# Mutating a minibinder against a UspA domain

The target was a UspA domain-containing protein from Actinomycetota, possibly a single domain of a longer protein. Its site comprised a strand near the C-terminus, with neighbouring helices and loops.

Target sequence: MAVMKIIVGVDDSAAGERAARRAVDYARRLGADLDVVFVSHVPATVLAAMGGVPTIGEDFAGAQRTAVWDRIGPIIEGTGARRLDLEGYPPDALVDLATSEKADLVVVGSRGRGDLASLFLGSTSHRVVNHAPCDVLVVRGEEA

Starting binder: KIVIVELEGYSSKEIVKFFVNLGRKLREKGIEFYIILDEDNDKLYSLFKEELGNDEVIKLLRVKFPN

Predicted starting complex, target first:
Amino acid sequence: MAVMKIIVGVDDSAAGERAARRAVDYARRLGADLDVVFVSHVPATVLAAMGGVPTIGEDFAGAQRTAVWDRIGPIIEGTGARRLDLEGYPPDALVDLATSEKADLVVVGSRGRGDLASLFLGSTSHRVVNHAPCDVLVVRGEEA
Amino acid sequence: KIVIVELEGYSSKEIVKFFVNLGRKLREKGIEFYIILDEDNDKLYSLFKEELGNDEVIKLLRVKFPN
């Protein structure tokens, strides 16, 4: 009997934190393996605005990872969850990981860092809902 | 494939129409769509029922969200 696999996408936001908490609770109750995944991304327009210096881009990604894991780390400490740092476009990276890991469930927040407050469903969540190869849970968020 | 959306927040016809439209697109792909509402949000539930009528494009559930 195969162990269930849950993947949760997180970021440095309240929605990401709620998604992580729900994914931990689900993994515990179901006896599932849990991957907690942050996807770092430095847009070309940001690099252009910063003068295109490669070390600034690397520092930007590192700062993102630090902020995310400072926030999410305490939530997943002691749970046995695996932390993953990926690079790329978050929806594609999550869908690709779910495919390669044969995940049974992808968990995402309703919106993430950088999403417009006017959106009912953030860009990552909307794409994951449409393209994930498995079941998807969009965790509740407070209306801004 | 099943998609579940936990929906919390203020009640508006605009949010209901957005999710009903999403549900129709998901149904075209053979994807089952559930929306879970806070059991205390009667207004949002009523707006969904009004927009859906007898259409089962969304399966509505009401729960008490954990605090």

The 67-residue binder paired its first strand with the target's D135–V139 strand and laid its first helix over F120, L121 and V129. Below, mutated residues are always the binder's; residues numbered above 100, along with R18, R22 and Y26, are the target's.

All structures and changes in binding came from computation, not experiment. Each trial mutated the working design, the best one so far.

## Trial 1: K1→G, I4→T, F19→M, L22→I

K1 had hydrogen-bonded to the backbone of V129 and A132 and touched C134. I4 had paired with V136 and V138 and leaned on L137, while F19 grazed F120 and L22 grazed L121 and H126. The four mutations were predicted to be very harmful. No reliable complex emerged, perhaps because glycine and threonine offered less nonpolar surface along the strand.

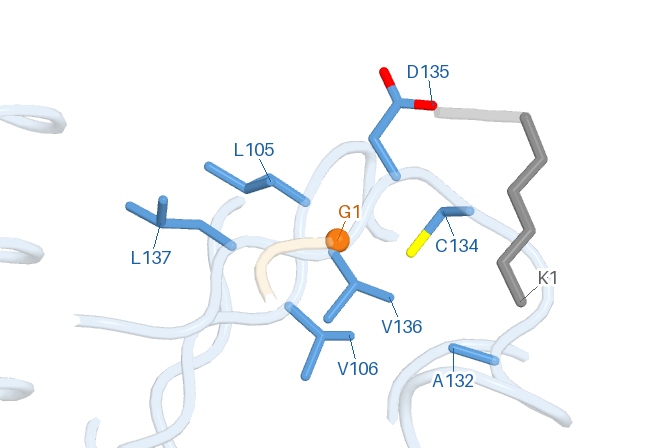
K1→G overlaid on the earlier pose near A132, C134 and D135, with the old side chain gray, the new orange and target residues blue. These views use one predicted model apiece and draw its polar contacts as dashes; the text goes by what most predictions agree on, which may be fewer bonds.

## Trial 2: I4→E, K29→P

I4 had rested against L137, and the helical K29 had hydrogen-bonded to N130. The prediction for this pair was severely harmful, with no dependable binding position. Glutamate may have been a poor neighbour for leucine, and proline tends to disrupt helices.

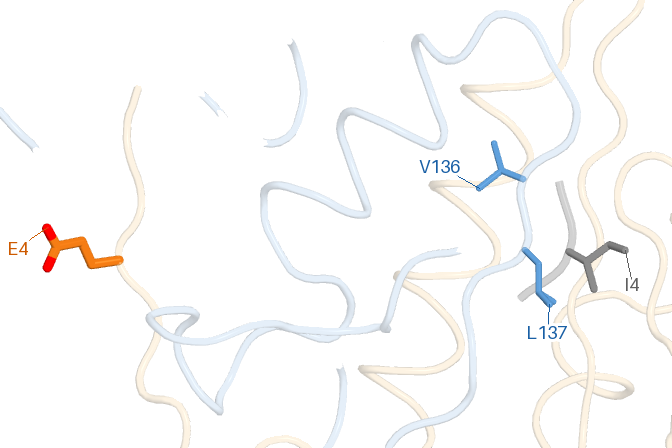
I4→E overlaid on the earlier pose beside V136 and L137.

## Trial 3: V3→M, F65→Q

V3 had touched V129, and F65 had lain against R140. Replacing both was predicted to do great harm. The binder could not be placed with confidence; methionine may have crowded the strand, or the aromatic ring may have been missed.

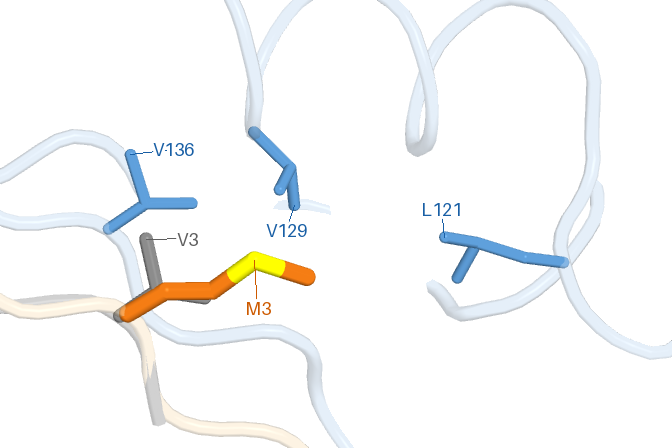
V3→M overlaid on the earlier pose near L121, V129 and V136.

## Trial 4: V5→F, E6→P

V5 had contacted V138. E6 had formed a salt bridge with R22, hydrogen-bonded to the backbone of V138 and R140, and touched L137 and V139. These mutations were predicted to be highly harmful and left the docking uncertain. Proline lacks the backbone NH used in strand pairing, and phenylalanine may have been too bulky.

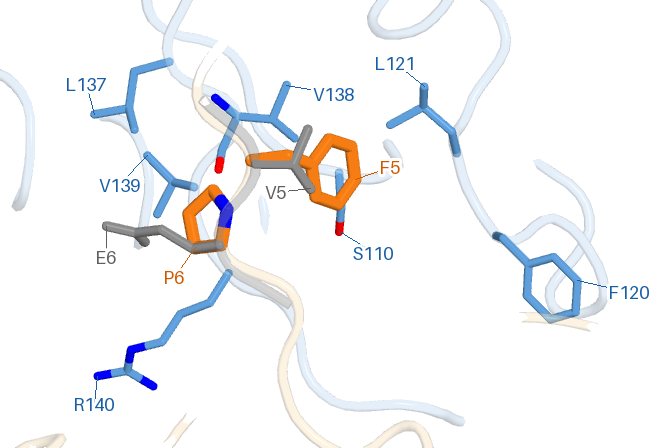
V5→F and E6→P overlaid on the earlier pose near L121, V138 and R140.

## Trial 5: V5→I, E32→T

V5 had touched only V138, while E32, in the second strand, had no lasting target contact. The pair was predicted to be helpful and entered the working design. I5 reached L121 as well as V138, and the binder's K29 gained a hydrogen bond to N130's backbone. Isoleucine's extra carbon probably filled nonpolar space, though T32, still without contacts, may have contributed.

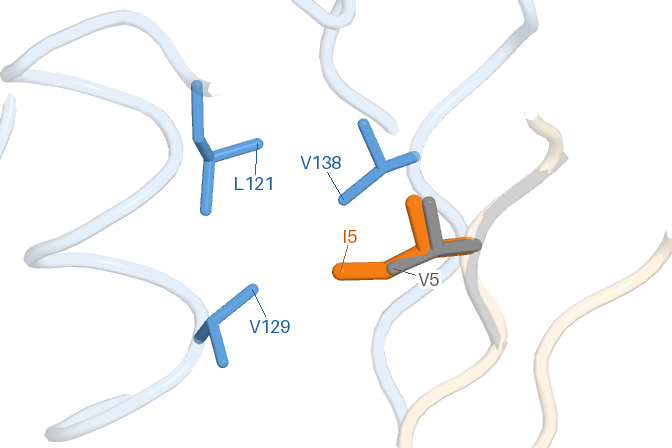
V5→I among L121, V129 and V138.

## Trial 6: E6→Q, F65→V

E6 had been paired with R22, and F65 had rested on R140. Here the predicted effect was strongly harmful. Q6 kept the strand pairing but made only a neutral hydrogen bond to R22. V65 lost R140, as did the binder's P66. Weaker engagement of both arginines was a plausible cause.

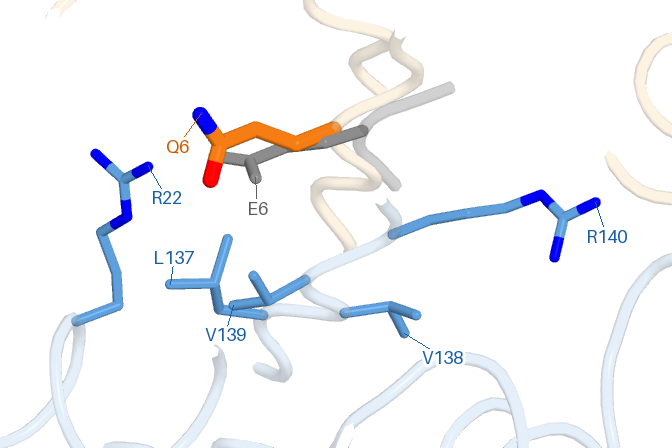
E6→Q beside R22, V138 and R140.

## Trial 7: I2→Y, I4→R, E6→V, I15→V

I2 had made backbone hydrogen bonds to D135 and V136; I4 had touched L137, E6 had bridged to R22, and I15 had contacted F120. Together the mutations were predicted to be very harmful, yielding no trustworthy complex. Removing an acid and adding a base near the target's arginines was probably unfavorable.

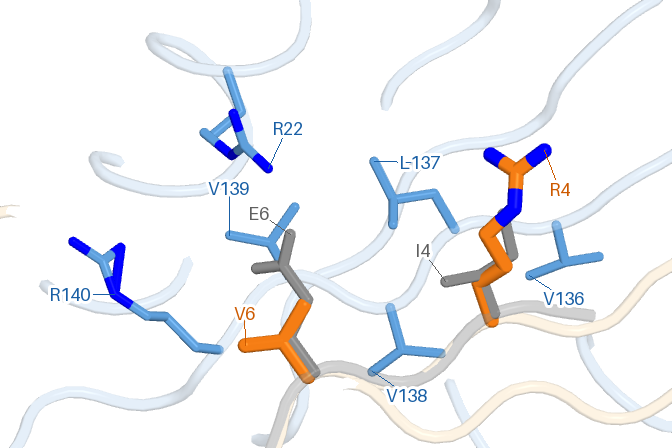
E6→V and I4→R overlaid on the earlier pose near R22, L137 and V138.

## Trial 8: E6→H, E8→D, G9→K, L22→T

E6 had salt-bridged to R22, and E8 to R18 and R140. G9 had brushed E143, and L22 had brushed L121, H126 and N130. Substantial harm was predicted, and the binder's position became unclear. This set also made the binder less acidic beside a basic patch, a possible explanation.

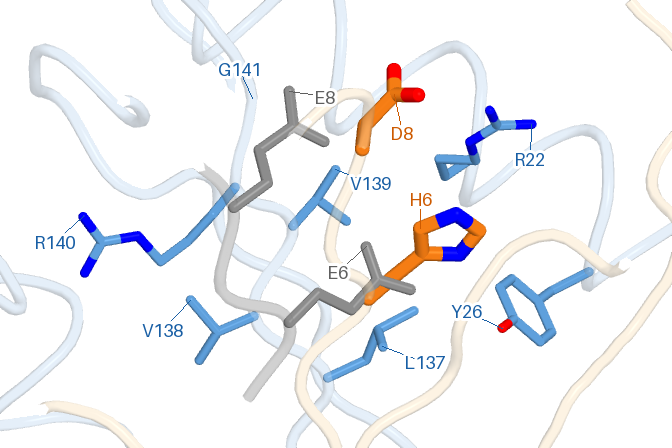
E6→H and E8→D near R22, Y26 and R140.

## Trial 9: L7→A, S11→D, I35→L, S46→E

None of these four residues had held a steady target contact. Changing them was predicted to be helpful, and all were carried forward. Only A7 reached the target, grazing R140. Elsewhere in the binder, E8 gained hydrogen bonds to S110 and G141's backbone, and D38 bridged to R140, while E6 lost L137 and P66 lost its bond to R140. The benefit seemed indirect, perhaps from a resettled loop or added negative charge.

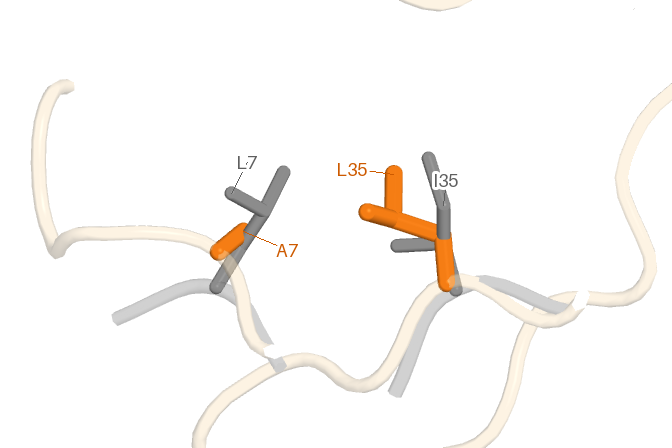
L7→A and I35→L, with no target residue close enough to draw.

## Trial 10: I5→L, F65→D

I5 had nestled against L121 and V138, and F65 against R140. The two mutations were predicted to be markedly harmful. L5 kept the same partners, but D65 did not hold R140 despite their opposite charges. That pointed toward loss of the ring, although leucine's different branching could also have mattered.

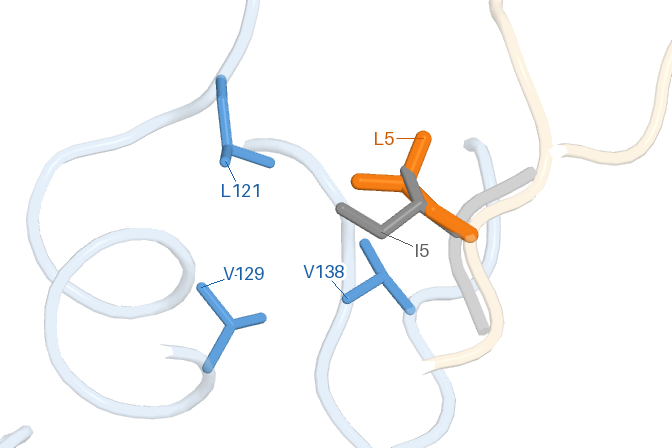
I5→L among L121, V129 and V138.

## Trial 11: I31→T, L61→R

Neither I31, in a loop, nor L61, in the third strand, had touched the target consistently. The prediction was that this pair was helpful, so it joined the working design. Both new residues stayed off the interface. The binder's I5 gained V129, while K29 lost a hydrogen bond to N130 but kept the bond to its backbone. These small shifts did not clearly explain the gain.

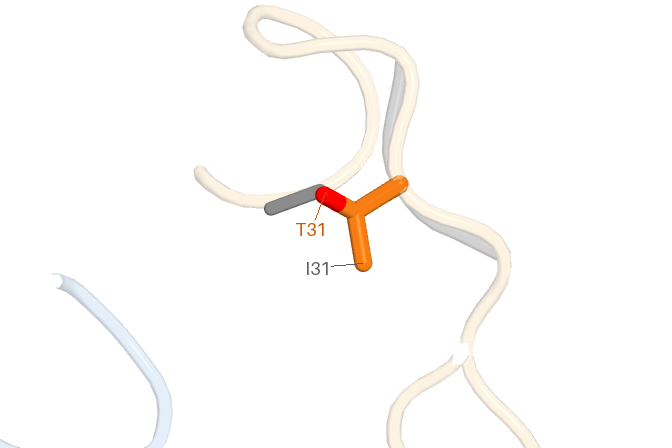
I31→T, with no target residue near enough to show.

## Trial 12: I2→L, E6→I, E8→D, K29→Q

I2 had bonded to D135 and V136, E6 to R22, E8 to S110 and G141, and K29 to N130. This combination was predicted to be severely harmful. No credible binding arrangement remained. Isoleucine could not supply the salt bridge to R22, one possible cause among several.

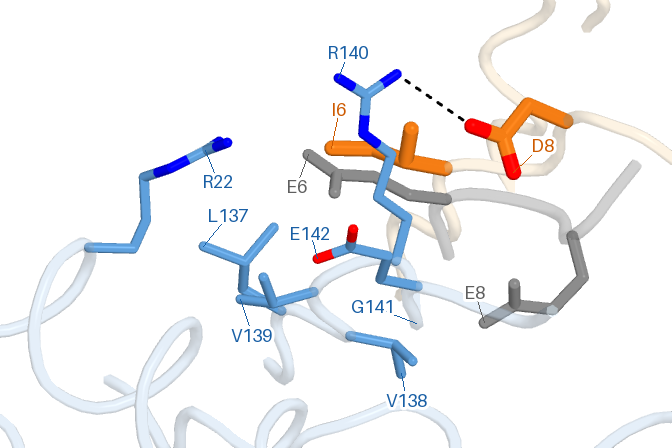
E6→I and E8→D near R22, R140 and G141.

## Trial 13: K1→Q, A7→Q, F19→I, L22→F

K1 had bonded to V129 and A132, and A7 had skimmed R140. F19 now lay against F120 and L121, and L22 against V129. A large harmful effect was predicted. Q1 bonded to C134's backbone instead, Q7 touched F120, I19 lost L121, and F22 spread across F120, L121 and V129. The binder's I5 traded V129 for F120 and E8 lost its hydrogen bonds, suggesting that the new contacts came with a poorer overall fit.

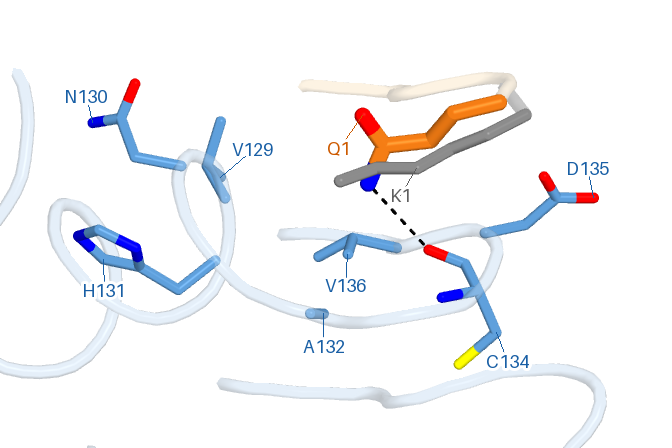
K1→Q near V129, A132 and C134.

## Trial 14: I5→V, E8→R

I5 had contacted L121, V129 and V138, and E8 had bonded to S110 and G141. These mutations were predicted to be very harmful. V5 retained only V138, while R8 touched E143 but also pressed its positive charge against R140. Thinner packing and repulsion probably both counted.

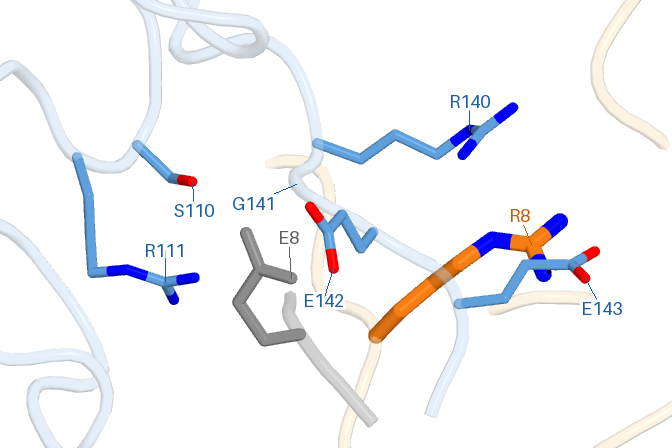
E8→R near S110, R140 and E143.

## Trial 15: E8→H, F18→L

E8 had held S110 and G141, and F18 had covered F120 and L121. In the prediction, the pair was strongly harmful. H8 leaned on R140 and E143 without the old hydrogen bonds, and L18 kept only F120. The binder's I5 also lost V129, and E14 lost F120, so the nonpolar contact may have loosened.

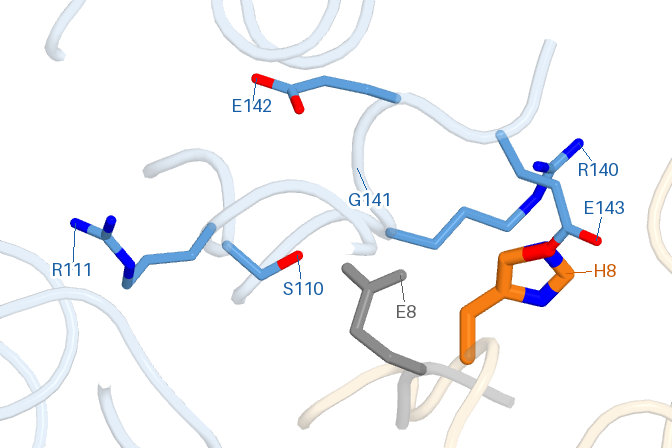
E8→H near S110, R140 and E143.

## Trial 16: E6→L, L22→Q

E6 had bridged to the target's R22, and the binder's L22 had touched V129. Considerable harm was predicted. L6 kept the strand pairing and touched R22 and L137, while Q22 merely skimmed H126. The binder's E8 took over the salt bridge but lost S110, and I5 lost L121 and V129. A substitute bridge apparently could not offset the disturbed packing.

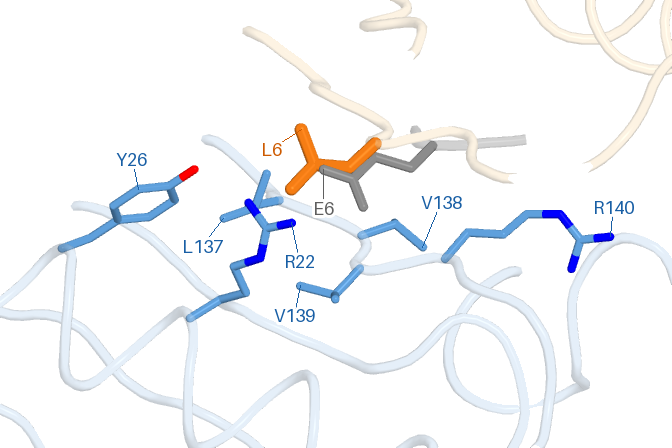
E6→L beside R22, Y26 and L137.

## Trial 17: E6→N, I15→A

E6 had engaged R22, V138 and R140, and I15 had rested on F120. Shortening both was predicted to be highly harmful. N6 still paired with V138 but lost R22, while A15 still touched F120. The binder's I5 again lost L121 and V129, hinting that the salt bridge helped seat the strand.

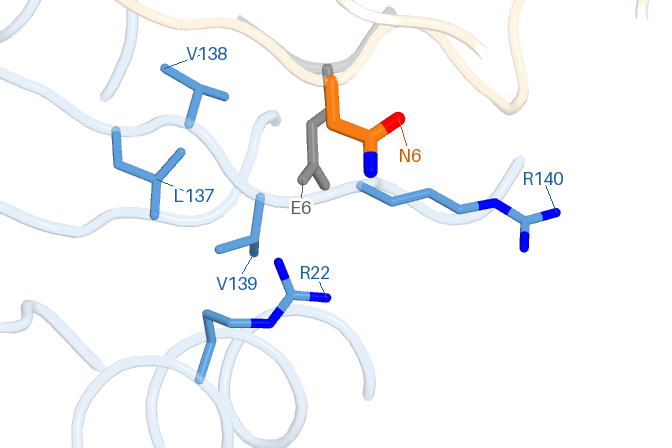
E6→N near R22, V138 and R140.

## Trial 18: E8→Y, F18→N

E8 had hydrogen-bonded to S110 and G141, and F18 had contacted F120 and L121. The pair was predicted to be harmless but brought no clear gain, so it was not kept. Y8 lay along R140, E142 and E143, N18 retained F120, and the binder's L22 gained F120. Tyrosine's broad surface may have compensated for the lost bonds. Unlike in trial 15, the binder's I5 kept all its partners.

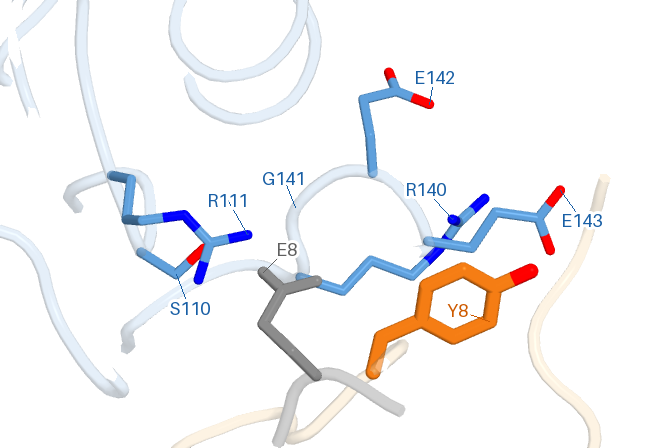
E8→Y near R140, E142 and E143.

## Trial 19: A7→L, E8→R

A7 had lightly touched R140, and E8 had bonded to S110 and G141. These mutations were predicted to be very harmful. L7 made no lasting contact, and R8 again sat close to R140. The binder's I5 lost L121 and V129, and F19 lost L121, possibly because repulsion shifted the binder.

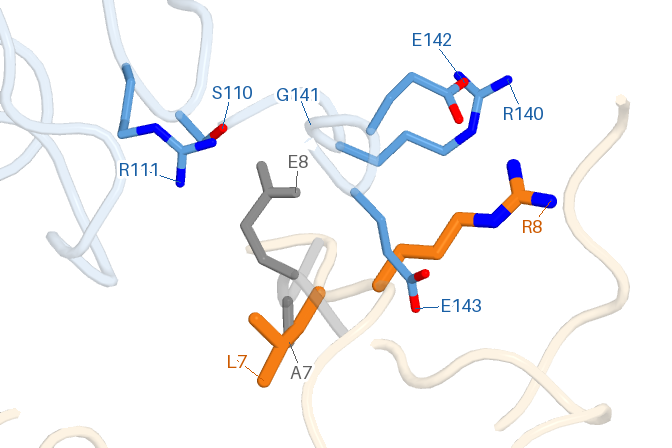
A7→L and E8→R near S110, R140 and G141.

## The final design

The best design came from trial 11 and carried V5→I, L7→A, S11→D, I31→T, E32→T, I35→L, S46→E and L61→R. It was predicted to bind far better than the start, with a confidently modelled interface.

Final binder: KIVIIEAEGYDSKEIVKFFVNLGRKLREKGTTFYLILDEDNDKLYELFKEELGNDEVIKLRRVKFPN

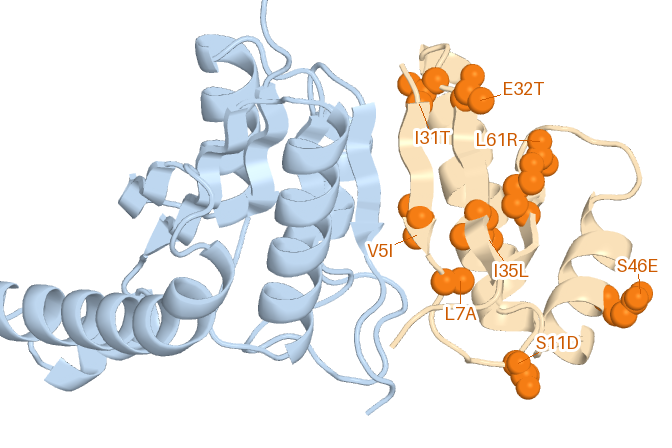
The final complex, with the target pale blue, the binder pale orange and side chains that differ from the start as orange spheres.

## What this target wants

The predictions favored a binder strand, positions 2–6, paired with the target's D135–V138. It carried branched nonpolar side chains: V3 against V129, I4 against L137, and I5 among L121, V129 and V138. Helical I15, F19, L22 and L26 covered the F120, L121 and V129 patch, while F18 appeared replaceable in at least one combination. K1 and K29 bonded to target backbone around V129–A132.

On the basic side, the predictions favored glutamate at 6 for R22 and phenylalanine at 65 against R140; every variant replacing either fared much worse. Position 8 suited glutamate and tolerated tyrosine alongside N18.

They disfavored arginine at 8, proline in the pairing strand or first helix, charge at 4, and changes that pulled I5 off its partners. Every trial combined mutations, so these preferences for individual positions remain inferences.